# Editing a nanobody against a Lupinus HMA domain-containing protein

Target, an HMA domain-containing protein from Lupinus: MKLKIVIKVAMHCPKCRTKAFQIVASANGVTSVGLEGEEKDKVIVIGDGVDPVKLVNCLRKKVGKSDIITLAEAK

Starting nanobody, numbered sequentially along the chain: QVQLVESGGGLVQSGDSLRLSCTASGRIDSSYIMGWYRQAPGKRRELVADILYSGFALYADSVKGRFTISRDNTKDTVYLQMNSLKPEDTAVYYCNAFNLRTDEEYWGKGTQVTVSS

Structure prediction before any mutation:
Amino acid sequence: MKLKIVIKVAMHCPKCRTKAFQIVASANGVTSVGLEGEEKDKVIVIGDGVDPVKLVNCLRKKVGKSDIITLAEAK
Amino acid sequence: QVQLVESGGGLVQSGDSLRLSCTASGRIDSSYIMGWYRQAPGKRRELVADILYSGFALYADSVKGRFTISRDNTKDTVYLQMNSLKPEDTAVYYCNAFNLRTDEEYWGKGTQVTVSS
């Protein structure tokens, strides 16, 4: 199933965005990554077979507070 | 130790294209994220685009659809193709290399891009 996942990530460190990008881009099934929001704290993930819980847990462990904002089937 | 050298900046008109290049002296292996940042007068340095060794790229919203980042891993070179340039794109553009294993970070000296209306 192809999913679109929007995750709000607390970016408290100088390279938090870079580390978050590496984590989400390296996750199994991810085909597209974007960065949105006024503070550039919303990571947009599109992929097939992506595990959103595993992804959020990795971001919480290695980057900072992370919460799924939107989870929807992508076309 | 890595040194980054940018080239390709200049003065252009609104709507024009430019291609920036950044060549690394020293080894850029798969541990490095390469990227382009820019800083306009009176503003903070901001991300333009990042690219993984695999070619997976992330773009700032303000440049998405207009700019394309790419890398040639055989030449330790990263490129930024800038299309449909606007006066708001006027800035010094900096090449960045960040090692994910060691947290080492390197910056180029920057190249000026000026877009007149």

All structures and changes in binding described here are predictions from a computational model, not measurements.

Step 1. What does F56->Y do in the binder's CDR2? F56 lies against target F21, A25 and V30 through V33. The edit is a predicted loss, so the starting design remains the running best. The model cannot place the variant reliably, perhaps because the added hydroxyl fits poorly on this largely nonpolar patch.

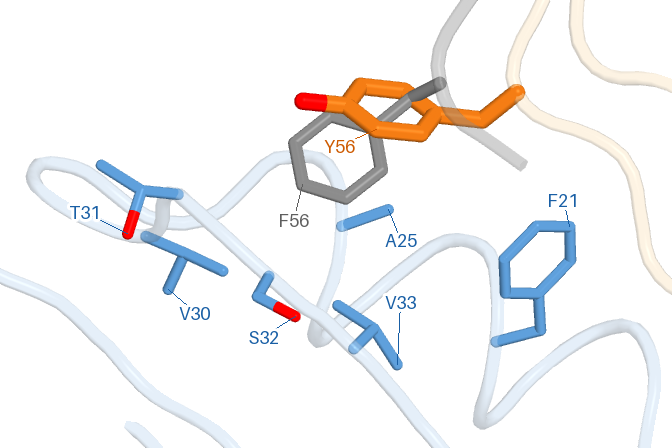
F56->Y near target F21, A25 and V30 through V33, with the old side chain gray, the new one orange and target residues blue. Each close-up shows one of several predicted models, with close polar atoms joined by dashes; the text counts only contacts that most of the models share.

Step 2. How does L100->H fare in CDR3? L100 rests on Q22 in a target helix. The variant scores above the start and becomes the running best. H100 keeps that contact and binder I33 now reaches Q22 too, while binder L58 leaves target V33. An unfavorable pairing of binder D61 with target E36 also disappears. A flat ring may suit the glutamine's amide better than leucine does.

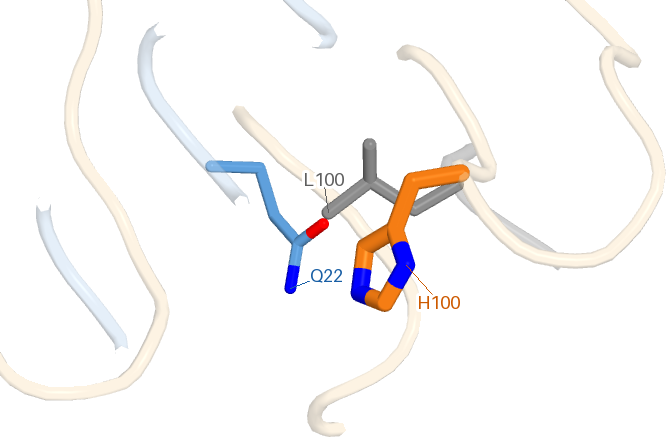
L100->H beside target Q22.

Step 3. What follows from D50->N in CDR2? D50 hydrogen-bonds to target T18 and touches F21. The result is a large predicted loss, and D50 stays. No dependable binding pose emerges. Asparagine has nearly the same shape, so the negative charge or the pattern of hydrogen-bond acceptors probably matters.

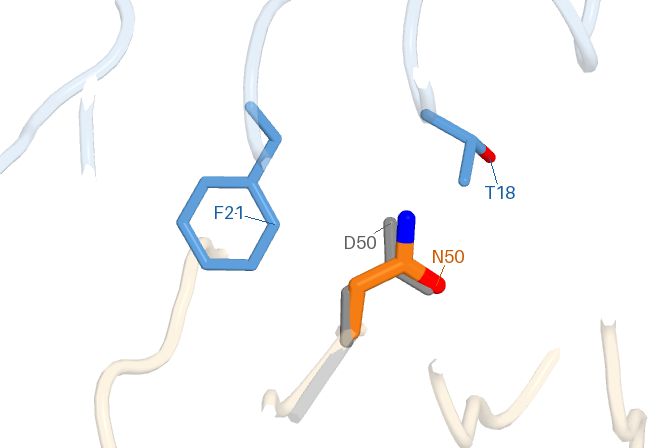
D50->N with target T18 and F21.

Step 4. What happens with L52->I + H100->F? In CDR2, L52 touches target F21 and Q22, while H100 sits on Q22. The pair is superior by the score, and both edits enter the running best. I52 adds target A25 to its contacts, and F100 stays on Q22. Isoleucine's branching may fit the helix face more closely, but this step cannot divide the credit.

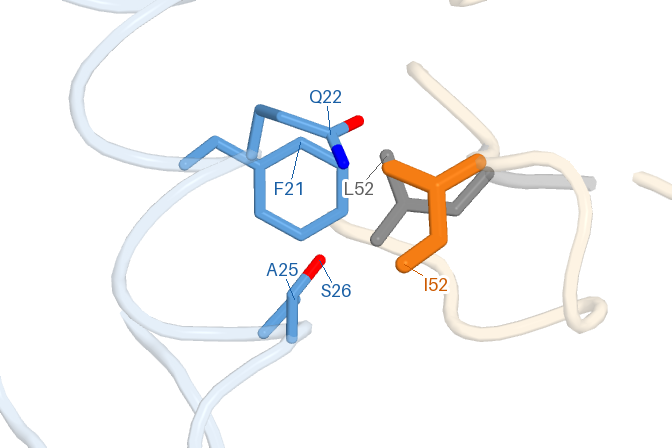
L52->I with target F21, Q22, A25 and S26.

Step 5. How does CDR3 respond to F98->W + D103->Y? F98 lies across target K15, T18 and K19, and D103 forms a salt bridge with K19. The variant scores far below the running best and is dropped. Its placement is uncertain. The larger ring, the lost charge or both could be responsible.

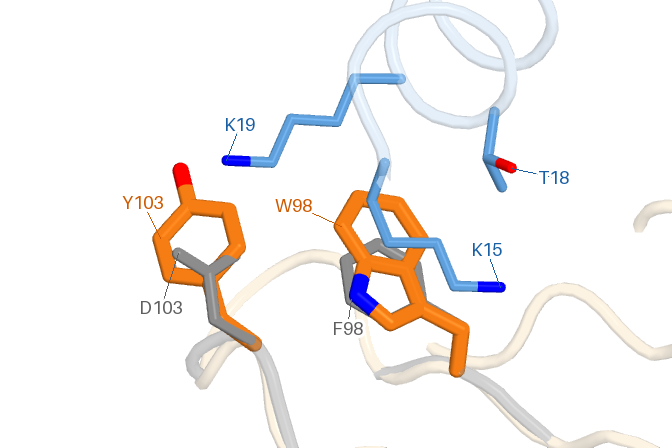
F98->W + D103->Y laid onto the earlier design's pose, near target K15, T18 and K19.

Step 6. What about F98->L alone? The binder's phenyl ring covers target K15, T18 and K19. This edit is expected to reduce affinity sharply, so F98 is retained. The model finds no convincing pose. Leucine is still hydrophobic, but probably lacks the broad, flat face that lysine side chains can lie along.

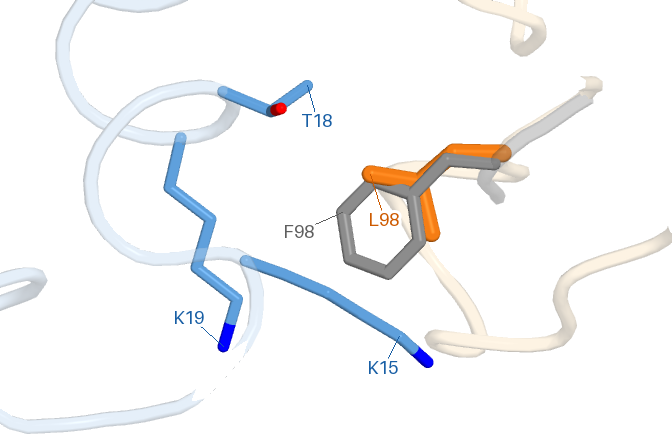
F98->L with target K15, T18 and K19.

Step 7. What is the effect of I52->V? Binder I52 contacts target F21, Q22 and A25. The variant is inferior by the score, and isoleucine stays. V52 reaches the same residues, although binder F56 loses touch with target S32. With one carbon fewer, valine probably fills the space less completely.

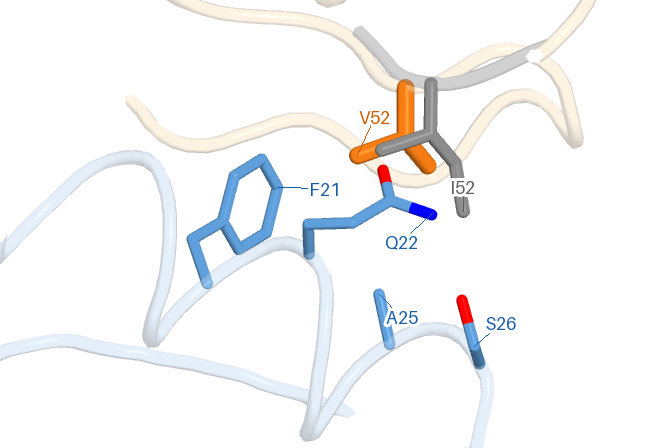
I52->V with target F21, Q22, A25 and S26.

Step 8. Where does L58->V lead in CDR2? L58 spans target F21 on the helix and G34 and L35 on a strand. The predicted loss is large, and the edit is discarded. The variant has no trustworthy pose. Valine may be too short to bridge the two surfaces.

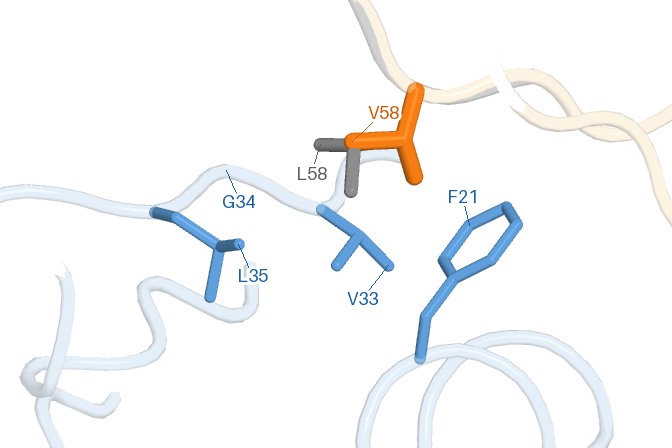
L58->V laid onto the earlier design's pose, near target F21, V33, G34 and L35.

Step 9. How does I33->V play out in CDR1? Binder I33 touches target T18 and Q22. The edit brings a predicted gain and joins the running best. The valine keeps both contacts and also meets target F21. A smaller side chain here may let the helix settle closer.

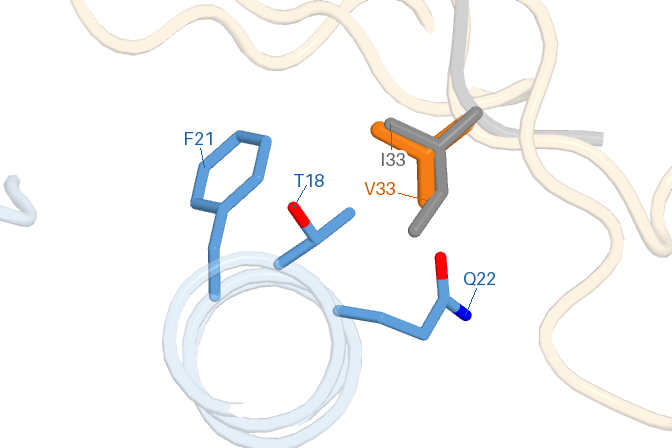
I33->V with target T18, F21 and Q22.

Step 10. What does F98->W do by itself? Binder F98 still rests on target K15, T18 and K19. The variant scores far below the running best and is set aside. Again the model cannot settle on a pose, so tryptophan alone could account for step 5. With leucine also disfavored, the site seems to need a ring of phenylalanine's size.

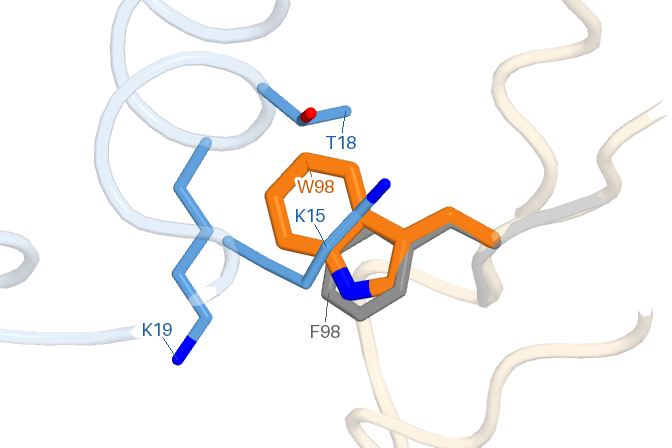
F98->W laid onto the earlier design's pose, near target K15, T18 and K19.

Step 11. What comes of N96->L in CDR3? N96 hydrogen-bonds to K15 in a target loop. The edit is expected to reduce affinity greatly, and N96 is kept. L96 makes no lasting target contact, and the hydrogen bond from framework Y37 to K15 goes too. Leucine probably disrupts a polar setting for the lysine's charged tip.

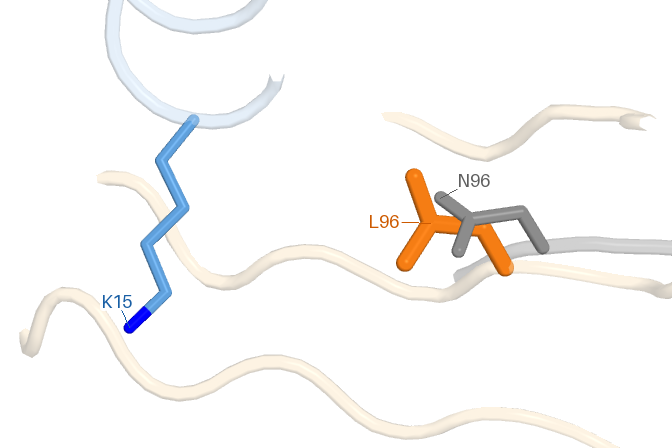
N96->L near target K15.

Step 12. How does F100->H compare at this stage? Binder F100 leans on target Q22. The two designs score about level, so F100 stays. H100 holds the contact and adds a hydrogen bond to Q22, with no net predicted benefit. Either ring appears to serve, which suggests that L52->I supplied the gain in step 4.

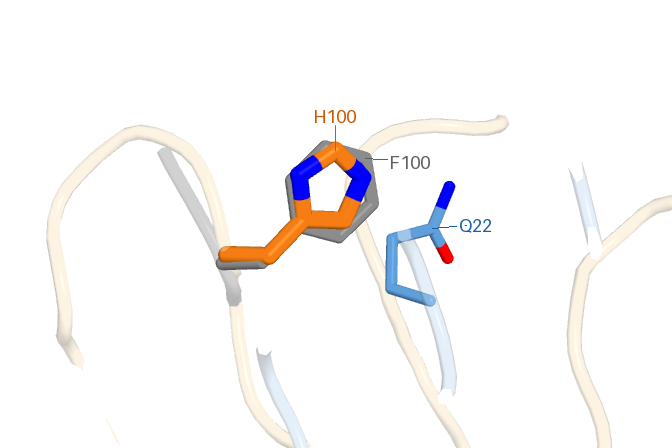
F100->H beside target Q22.

Step 13. What does E104->R change in CDR3? E104 has no persistent contact with the target. Predicted affinity is essentially unchanged, and the edit is not adopted. R104 makes no steady contact either, which probably explains why reversing the charge matters so little.

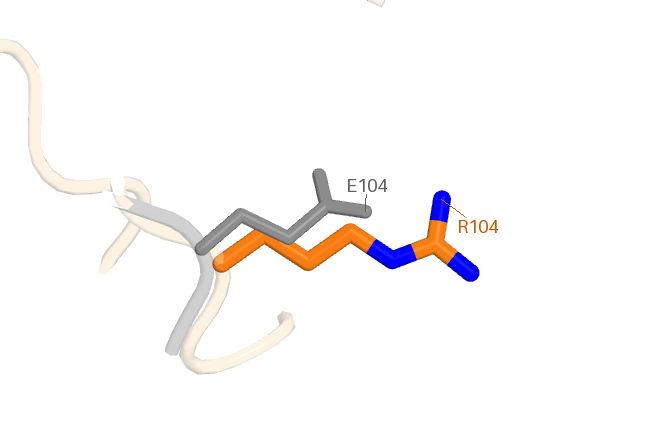
E104->R, with no target residue close enough to be drawn.

Step 14. What results from L58->K? Binder L58 sits against target F21, G34 and L35. The variant is far inferior by the score, so leucine remains. No reliable pose is found. Lysine has the length that valine lacks, but probably brings a charge onto a nonpolar surface.

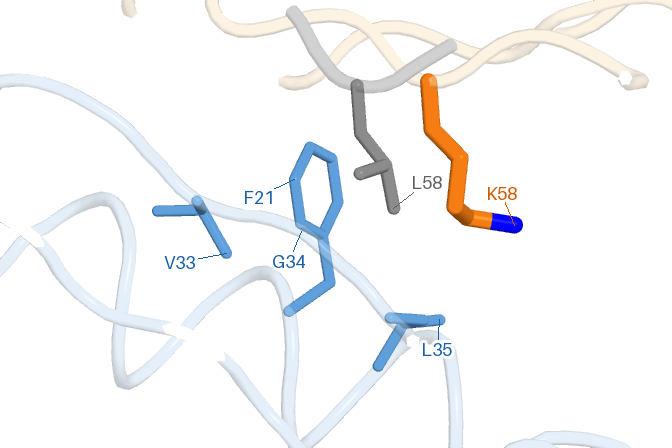
L58->K with target F21, V33, G34 and L35.

Step 15. How does A57->F fare in CDR2? A57 only grazes target F21. A large predicted loss follows, and alanine is kept. F57 adds no real contact, while binder I52 loses target A25 and binder F56 loses target S32 and V33. The bulky ring may shift the loop and unseat its neighbors.

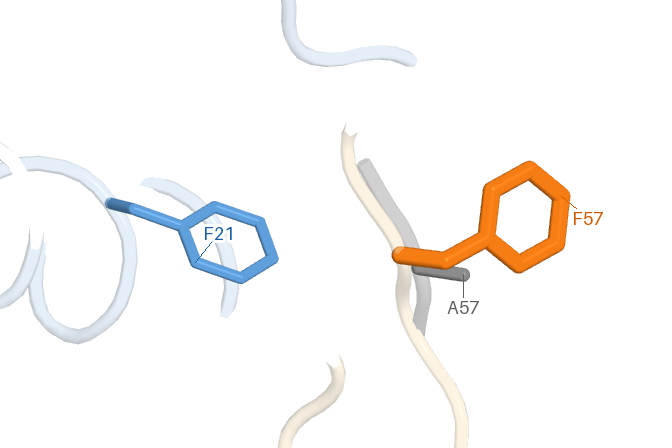
A57->F near target F21.

Step 16. What happens with F56->I? Binder F56 covers target F21, A25 and V30 through V33. The edit is expected to enhance affinity and is carried into the running best. I56 touches only A25, V30 and T31. Binder Y37 also loses its hydrogen bond to K15, and I52 leaves Q22. These contacts do not explain the gain, though a compact hydrophobic side chain may sit more comfortably here.

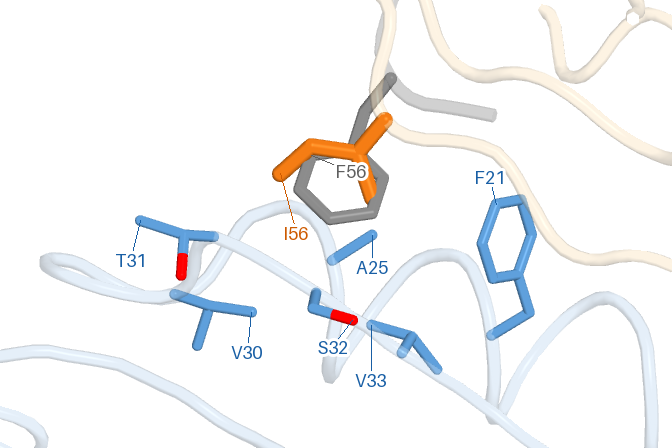
F56->I with target F21, A25 and V30 through V33.

Step 17. What do I56->S + N96->S do together? I56 rests on target A25, V30 and T31, while N96 now only brushes K15. The pair scores far below the running best, and neither edit is kept. S56 skims target F21 and A25, S96 has no steady contact, and binder E105 loses its salt bridge to K15. Binder I52 regains Q22 and D103 gains a backbone hydrogen bond to K15. Lost hydrophobic packing and a disturbed K15 site are both plausible causes.

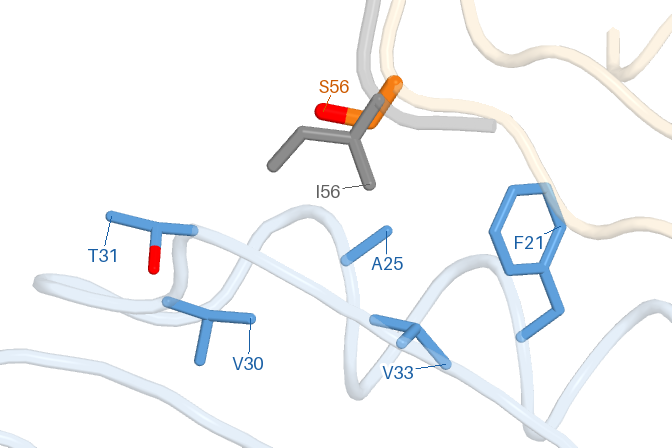
I56->S with target F21, A25, V30, T31 and V33.

Step 18. What is the effect of E105->D in CDR3? E105 lies along target K15 and forms a salt bridge with it. There is no clear predicted gain or loss, so E105 stays. D105 keeps the salt bridge without the packing, and binder N96 again hydrogen-bonds to K15. Charge seems to count for more than length here.

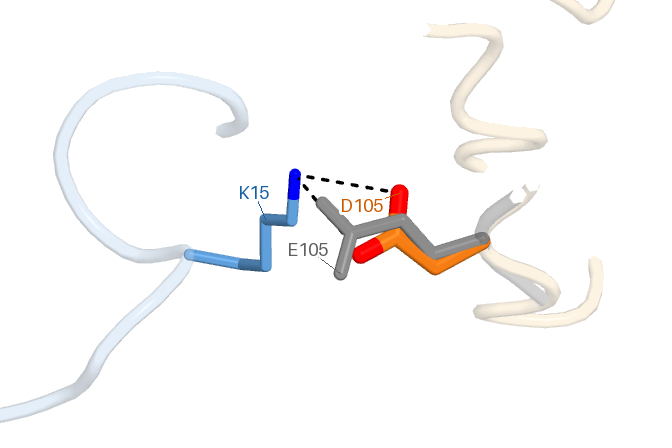
E105->D beside target K15.

Step 19. How does F100->L turn out? Binder F100 sits on target Q22. The variant is far inferior by the score, and F100 remains. L100 touches both K19 and Q22, and binder I52 regains Q22, so the contacts alone do not explain the loss. Together with steps 2 and 12, the result points to a preference for a flat ring.

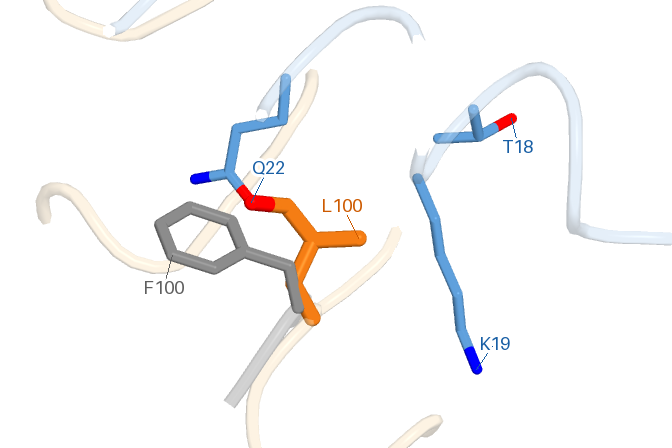
F100->L with target T18, K19 and Q22.

The best design overall comes from step 16. It carries I33->V + L52->I + F56->I + L100->F, scores far above the start and has a confidently predicted interface.

Final sequence: QVQLVESGGGLVQSGDSLRLSCTASGRIDSSYVMGWYRQAPGKRRELVADIIYSGIALYADSVKGRFTISRDNTKDTVYLQMNSLKPEDTAVYYCNAFNFRTDEEYWGKGTQVTVSS

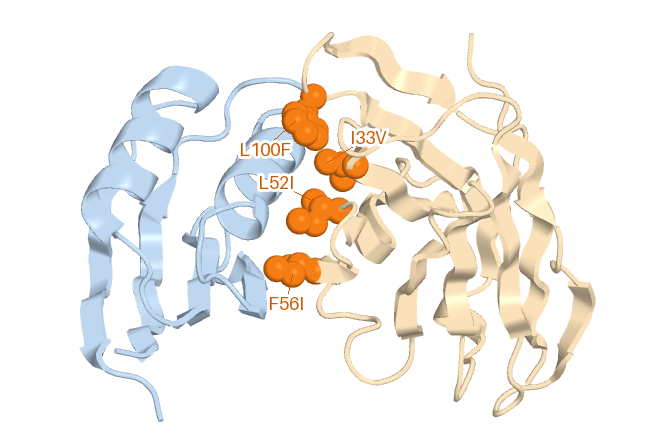
The final complex, with the target pale blue, the binder pale orange and side chains that differ from the start as orange spheres.

For this target, the predictions favor closely fitted hydrophobic side chains around its F21 and the neighboring strand. On the binder, that means valine at 33, isoleucine at 52 and 56, and leucine at 58. They also favor rings along the target helix: phenylalanine at 98 over K15, T18 and K19, and phenylalanine or histidine at 100 against Q22.

The target's positive charges are met by acidic binder residues. In the final model D50 pairs with R17, D61 with K40, D103 with K19 and E105 with K15, while framework Y37 and L47 also contact R17. Among these, single edits test only positions 50 and 105, favoring aspartate at 50 and either acid at 105. Asparagine is favored at 96, near K15, whereas position 104 tolerates either charge.

The predictions argue against tyrosine at 56, a bulky ring at 57, a shorter or charged side chain at 58, valine at 52, asparagine at 50, tryptophan at 98, and leucine at 96, 98 or 100. Throughout, they favor a good match in shape and chemistry over simply touching more of the target.